Interviewer: The target is a DUF1508 domain-containing protein from Streptomycetaceae, possibly a single domain of it, and the binder is a nanobody.

Target sequence: MTKGTGVSGTRCLVDMGADGRYGWRLVAQNGRVVARSGGCYEDHAGCRAAFAALCAGHATLAGGVQHTAGGNGWVWLLRDADGRTAALSGRSYERHSTCRTAYARFRALIAEEGPRWASTALR

Starting binder: QVQLQESGGGLVQAGGSLKLSCTASGLTLDTYLIGWFRQIARKKREFVASILGELDVANYLDSVKGRFIISRDDAKNTLYLQMNSLKPEDTAVYYCAARGGFGPDLSLGSPKYWGQGTQVTVSS

A model of the two together, with the target as the first chain:
């Protein structure tokens, strides 16, 4: 069954990448990647701890939408107080409005489910 | 085996421009987070710029934002750093670096692969 499943069916998956480091993805029930980690972590436990910290501290983070580097698309990012990326969109969007809506939905989702996800990850 | 090779360093007057290249082998730019660090003499290497190829998201050190532009050419598997409005403070050895591409912040999780470095010297 899914780990970290909330009311929406969204779950956090921790994966090991090609270089042996870990990252997390927040995946909707339909398989769409809603959000992803801003960095990578040396082990599974560290990656889960980073996700739990995001869930617990999300309200203090600043974020918004920005252009892709090539200027043809939009992504959203959520940054911590040090300016480091805590989370970002799972995809790029062709329109600013679509990206802004996706960002707003992510903020609502983590506000709603974050306390539960933070508690589960810490166990 | 992964190799990163920088080129394009040199001596330039303050206010001038220089374009660095990093040709990669053993990895593709669309699946890795790749970018630039620099080492000013006798200091720790500092992050300069990165690009997450999967989402085309760039990050920059605040002091270079607006002056430096990171870009890539996937057909040549080459990363670029266009450096404009150069200052003496930009004098450093510039390194190309890469890690697994989970997010855009190369400063989060040390790069696994490094180039040999290319010297950039900005004279007043």
């Amino acid at each position: 069954m899914t780990k970290g499943t909330g009311v929406s069916g969204t779950r956090c998956l921790v994966d090991m990448g090609a270089d042996g480091r870990y990252g997390w993805r927040l995946v909707a029930q339909n398989g769409r990647v809603v959000a992803r980690s801003g960095g990578c972590y040396e082990d599974h436990a560290g990656c889960r701890a980073a996700f739990a910290a995001l869930c617990a501290g999300h309200a203090t983070l600043a974020g918004g939408v920005q252009h892709t580097a090539g200027g043809n698309g939009w992504v959203w990012l959520l940054r911590d107080a040090d300016g480091r990326t805590a989370a970002l969109s799972g995809r790029s969007y062709e329109r600013h409005s679509t990206c802004r809506t996706a960002y707003a939905r992510f903020r609502a989702l983590i506000a709603e489910e974050g306390p539960r996800w933070a508690s589960t990850a810490l166990r | 085996q992964v190799q990163l090779q920088e080129s394009g360093g040199g001596l330039v007057q303050a206010g001038g421009s220089l374009k660095l290249s990093c040709t990669a082998s053993g990895l593709t730019l669309d699946t890795y987070l790749i970018g630039w660090f620099r080492q000013i003499a006798r200091k720790k290497r500092e992050f300069v710029a990165s690009i997450l190829g999967e989402l085309d998201v760039a990050n920059y050190l605040d002091s270079v934002k607006g002056r430096f532009i990171i870009s890539r050419d996937d057909a040549k598997n080459t990363l670029y750093l266009q450096m404009n409005s150069l200052k003496p403070e930009d004098t450093a050895v510039y390194y190309c670096a890469a890690r697994g591409g989970f997010g855009p912040d190369l400063s989060l999780g040390s790069p696994k692969y490094w180039g040999q470095g290319t010297q950039v010297t900005v004279s007043s």

Where do they meet?

Designer: Along target strands and their adjoining loops, which face the binder's CDR2 and CDR3 loops. Numbering is sequential along each chain, without an antibody scheme. Every structure, gain, loss and tie here is computed, not measured.

Interviewer: What do V to I at position 57 and L to V at position 108 do to complex formation?

Designer: They are predicted to favour it. In CDR2, the larger I57 keeps valine's hydrophobic contact with target V75. In CDR3, V108 gives up leucine's steady contacts with target G39 and R84, while binder D105 gains packing and a hydrogen bond with target T85. Neither replacement can be credited alone, and both enter the working design.

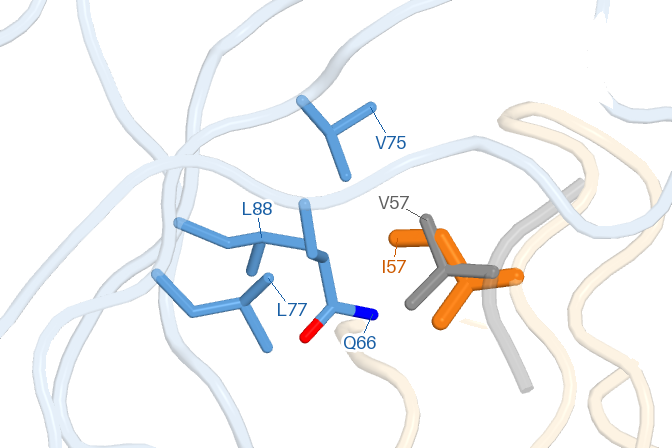
V to I at position 57, with the old side chain gray, the new one orange, and target Q66, V75, L77 and L88 blue. These views use one predicted model apiece and draw its polar contacts as dashes; a bond that most other predictions lack is treated as absent in the text.

Interviewer: I'm curious whether E to M at position 54 leaves the target bound more firmly.

Designer: Yes, more firmly in the prediction. This CDR2 residue trades a salt bridge with target R36 for packing against it, perhaps because methionine suits arginine's hydrocarbon stem. Binder D56 adds a hydrogen bond to the target's A69 backbone, and binder R99 and F102 approach target R21. M54 is kept.

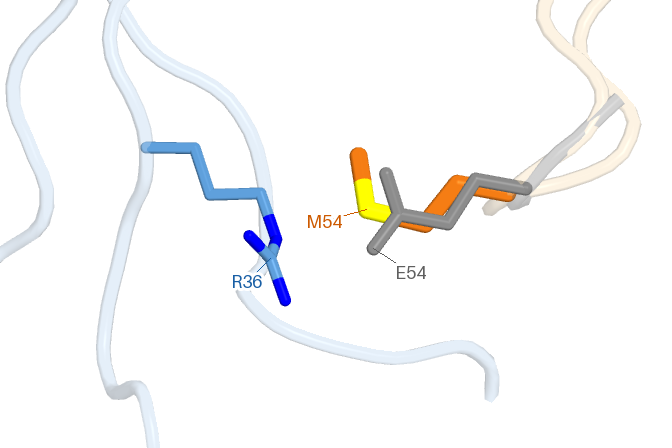
E to M at position 54, beside target R36.

Interviewer: Is G to T at position 100, with Y to R at position 113, an improvement?

Designer: No, it's a predicted step backward. In CDR3, T100 retains glycine's backbone hydrogen bond to target D19 and adds packing against G17 and D19. R113 loses tyrosine's glancing contact with target A18 and D19. Either replacement could be responsible, and both are dropped.

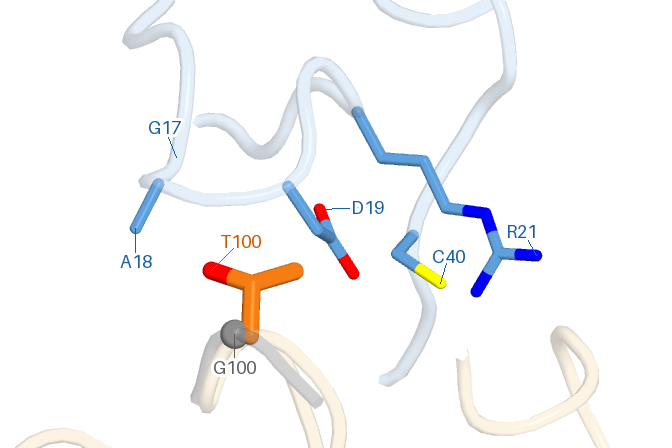
G to T at position 100, with target G17, A18, D19, R21 and C40.

Interviewer: Does R to V at position 99 strengthen binding?

Designer: No, predicted binding weakens greatly. Valine keeps this CDR3 position's contact with target C40 and removes a positive charge near target R21, which sounds helpful. Binder F102 loses its contact with R21, but the contacts don't readily explain so large a drop. R99 stays.

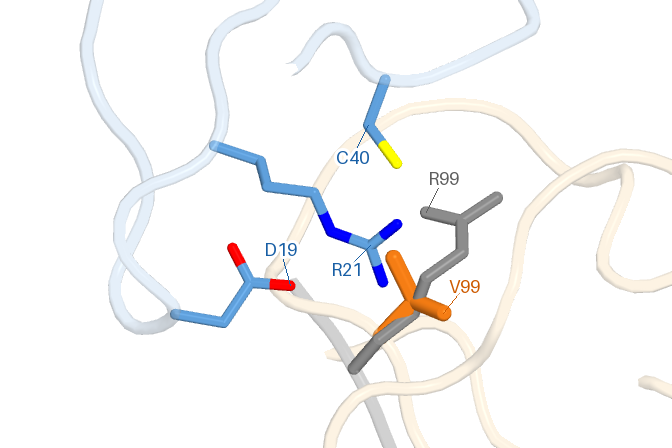
R to V at position 99, with target D19, R21 and C40.

Interviewer: How does F to L at position 102 affect complex formation?

Designer: It is predicted to be strongly disfavoured. F102, in CDR3, lies across target D15, M16, G17, R21, Y22, G23 and C40, whereas leucine reaches only G17 and Y22. Glycines leave a strand's backbone exposed, and a flat ring probably covers that surface better than a branched chain. F102 stays.

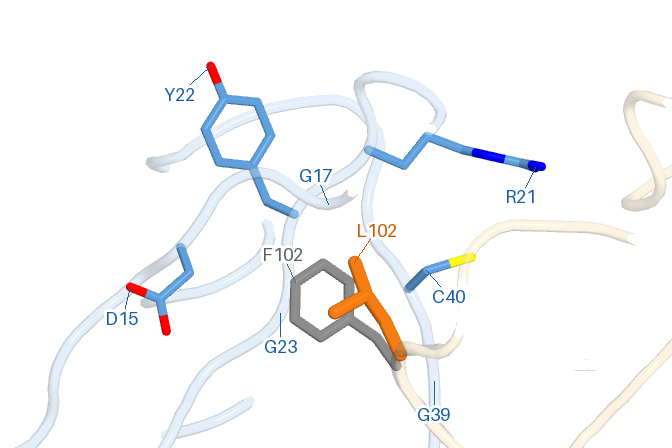
F to L at position 102, with target residues including D15, G17, R21, Y22 and G23.

Interviewer: Would D to G at position 56 hold the target more firmly?

Designer: No, far less firmly, as modelled. D56, in CDR2, rests against target T68 and A69 and hydrogen-bonds to the backbone of A69 and G70. Glycine retains only the backbone-to-backbone bond with A69. Aspartate's side chain seems to secure this target loop, so it remains.

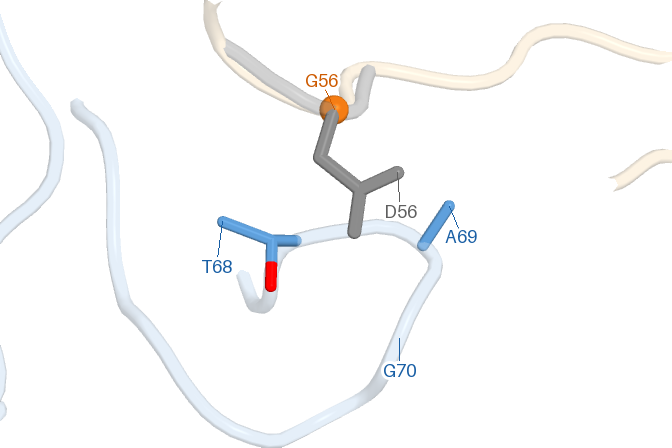
D to G at position 56, beside target T68, A69 and G70.

Interviewer: Does the variant with G to K at position 100 improve on the working design?

Designer: No, it's a computed setback. Glycine's backbone hydrogen bond to target D19 disappears, and lysine merely grazes A18 and D19, forming no salt bridge despite the opposite charges. Binder F102 also loses target R21 and C40, suggesting that the long side chain disturbs the loop. G100 stays.

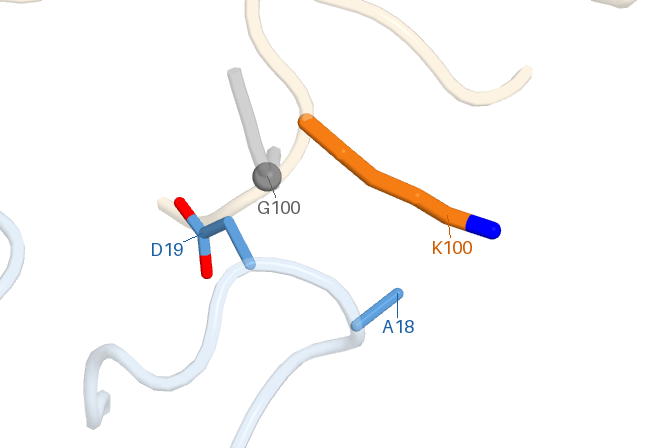
G to K at position 100, beside target A18 and D19.

Interviewer: Does K to Y at position 112 bring stronger binding?

Designer: No, binding is expected to weaken. Both side chains lie against target D19 from CDR3, but tyrosine lacks the positive charge that may complement it. Contacts also lapse between binder F102 and target R21, and between binder V108 and target R84. K112 stays.

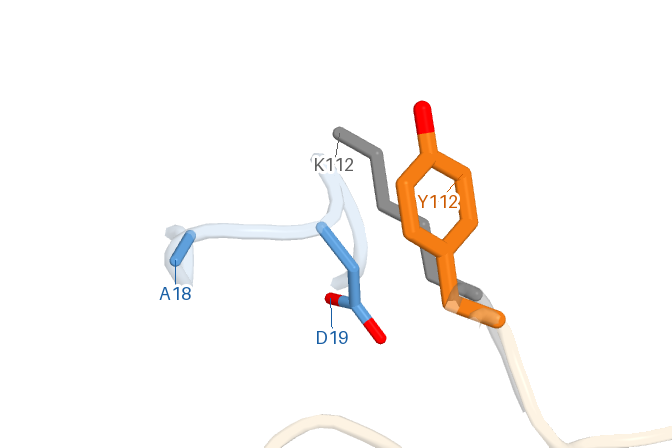
K to Y at position 112, beside target A18 and D19.

Interviewer: What is the forecast for G to M at position 103?

Designer: Complex formation is predicted to be heavily disfavoured. G103, in CDR3, skims target S37, G38, G39 and L88. With methionine, the binder cannot be placed reliably, so its contacts are unknown and crowding is only a guess. G103 stays.

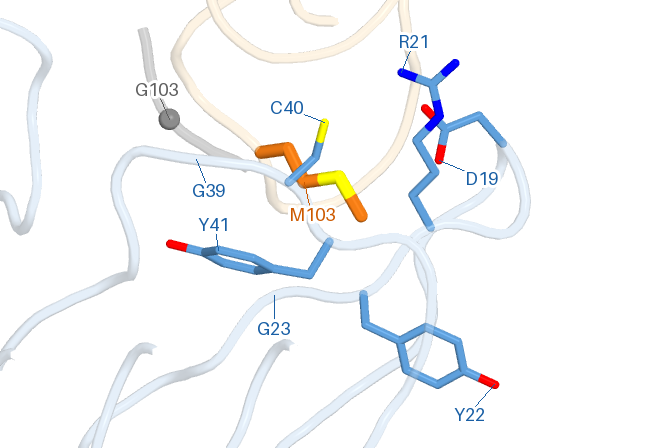
G to M at position 103, with target residues including R21, Y22, G23, G39 and C40.

Interviewer: I wonder whether G to P at position 103 gives a firmer hold.

Designer: No, the predicted hold is far weaker. Again the binder's placement is uncertain, leaving no dependable contacts to compare with glycine's light ones. Methionine and proline both add bulk and restrict the backbone, so the loop may need glycine's smallness or flexibility. The working design is unchanged.

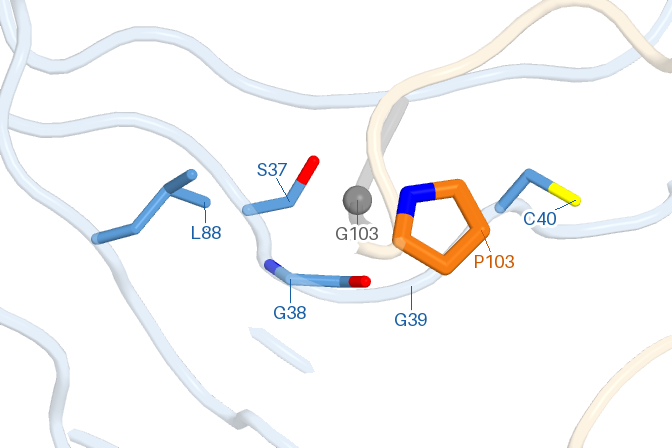
G to P at position 103, with target S37, G38, G39, C40 and L88.

Interviewer: Is L to F at position 55, with R to T at position 99, a step forward?

Designer: No, it's predicted to be a large step backward. In the working design, L55 in CDR2 meets target L88 and R91, and R99 meets target C40. The variant has no trustworthy arrangement on the target. Losing arginine is suspect given the valine result, but the effects cannot be separated. Neither is kept.

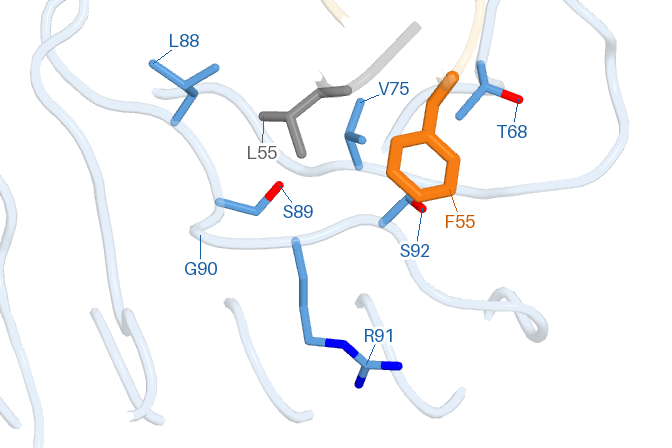
L to F at position 55, laid onto the earlier design's pose, with target residues including V75, L88 and R91.

Interviewer: Does P to A at position 111 produce stronger binding?

Designer: Yes, stronger binding is predicted. This CDR3 proline has no lasting target contact, and alanine only brushes target R21. Elsewhere, binder Y32 gains contact with target A18, binder D105 settles against target T85, and binder K112 hydrogen-bonds to the target's D19 backbone, although binder V108 loses target R84. Removing proline may let the loop seat better. A111 joins the working design.

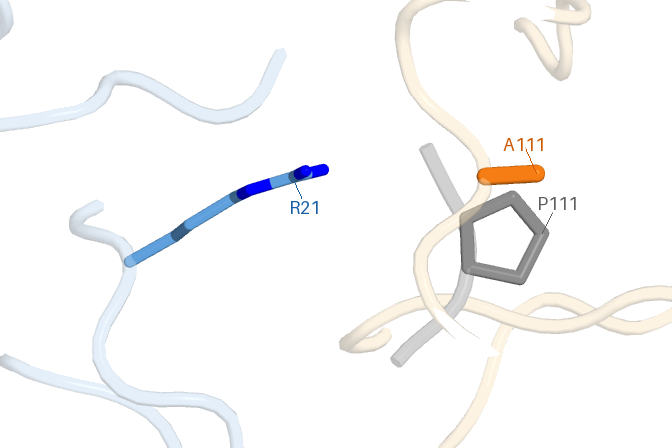
P to A at position 111, beside target R21.

Interviewer: What happens to complex formation with L to I at position 29?

Designer: It is predicted to be essentially unaffected. Neither side chain at this CDR1 position steadily touches the target, and binder Y32 loses target A18 at little apparent cost. L29 stays.

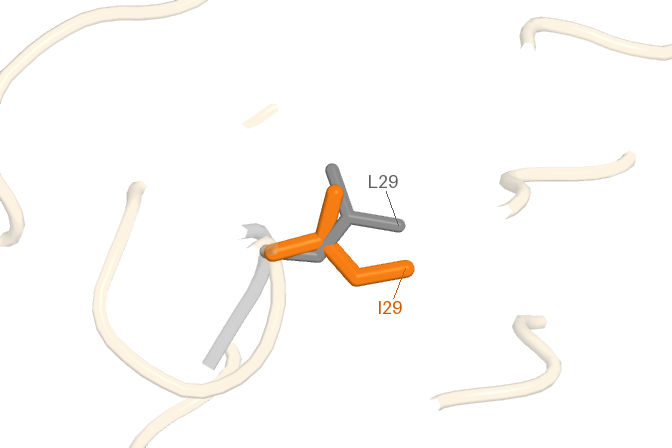
L to I at position 29, with no target residue close enough to draw.

Interviewer: Is the target bound more firmly with G to S at position 100?

Designer: No, about as firmly, by the prediction. Serine preserves the backbone hydrogen bond to target D19 and adds another to that residue. Binder K112 loses its bond to D19, however, and binder Y32 loses target A18, so the changes may cancel. G100 stays.

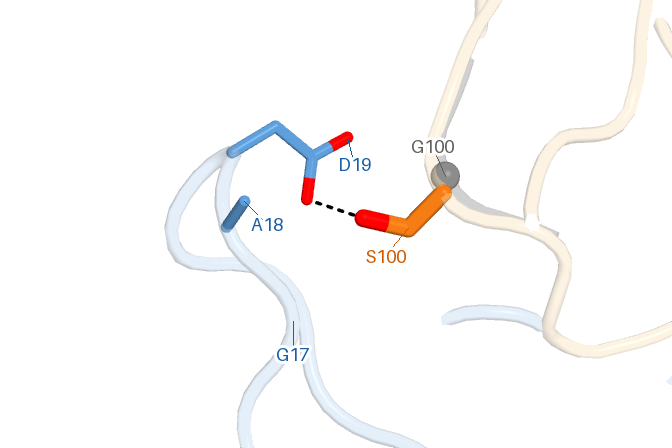
G to S at position 100, with target G17, A18 and D19.

Interviewer: Does F to Q at position 102 make binding stronger?

Designer: No, computed binding weakens. Glutamine leaves the ring's patch, lying against target R25 and R36 and hydrogen-bonding to R36, S37 and the W24 backbone. These polar contacts may explain why it costs less than leucine, but they apparently cannot replace the ring's broad coverage. F102 stays.

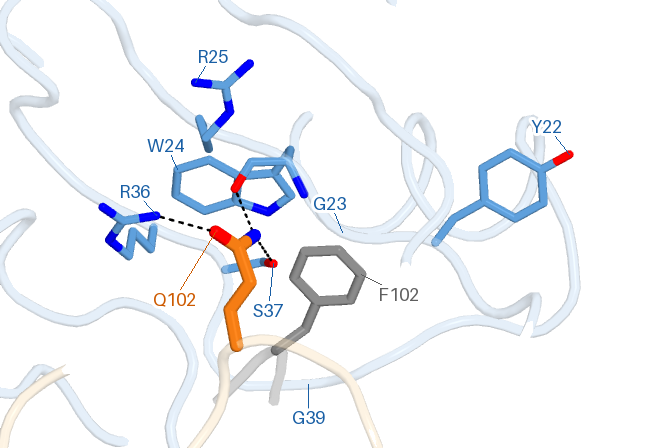
F to Q at position 102, with target residues including W24, R25, R36 and S37.

Interviewer: Which design is best overall?

Designer: The one carrying E to M at position 54, V to I at position 57, L to V at position 108 and P to A at position 111. It is predicted to bind far better than the start, with a confidently modelled interface.

Final binder: QVQLQESGGGLVQAGGSLKLSCTASGLTLDTYLIGWFRQIARKKREFVASILGMLDIANYLDSVKGRFIISRDDAKNTLYLQMNSLKPEDTAVYYCAARGGFGPDLSVGSAKYWGQGTQVTVSS

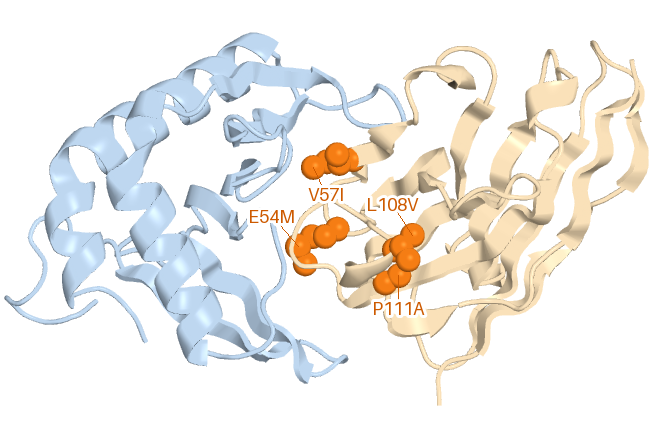
The whole final complex, with the target pale blue, the binder pale orange, and side chains that differ from the start as orange spheres.

Interviewer: What does this target want from a binder?

Designer: In CDR3, the predictions favour aromatic F102 over the target's glycine-containing strands, glycine at 103, arginine at 99 and positive K112 beside target D19. They prefer glycine or serine at 100, and alanine over proline at 111.

In CDR2, they favour methionine at 54 against target R36 and hydrogen-bonding D56 at the target's T68 to G70 loop. Aliphatic L55 and I57 meet target L88 and V75 respectively, though neither is tested alone, and I57 shares its gain with V108.

They argue against losing the ring at 102, stripping the side chain at 56, shortening R99, enlarging G103, or placing lysine at 100 simply because an acidic target residue lies nearby.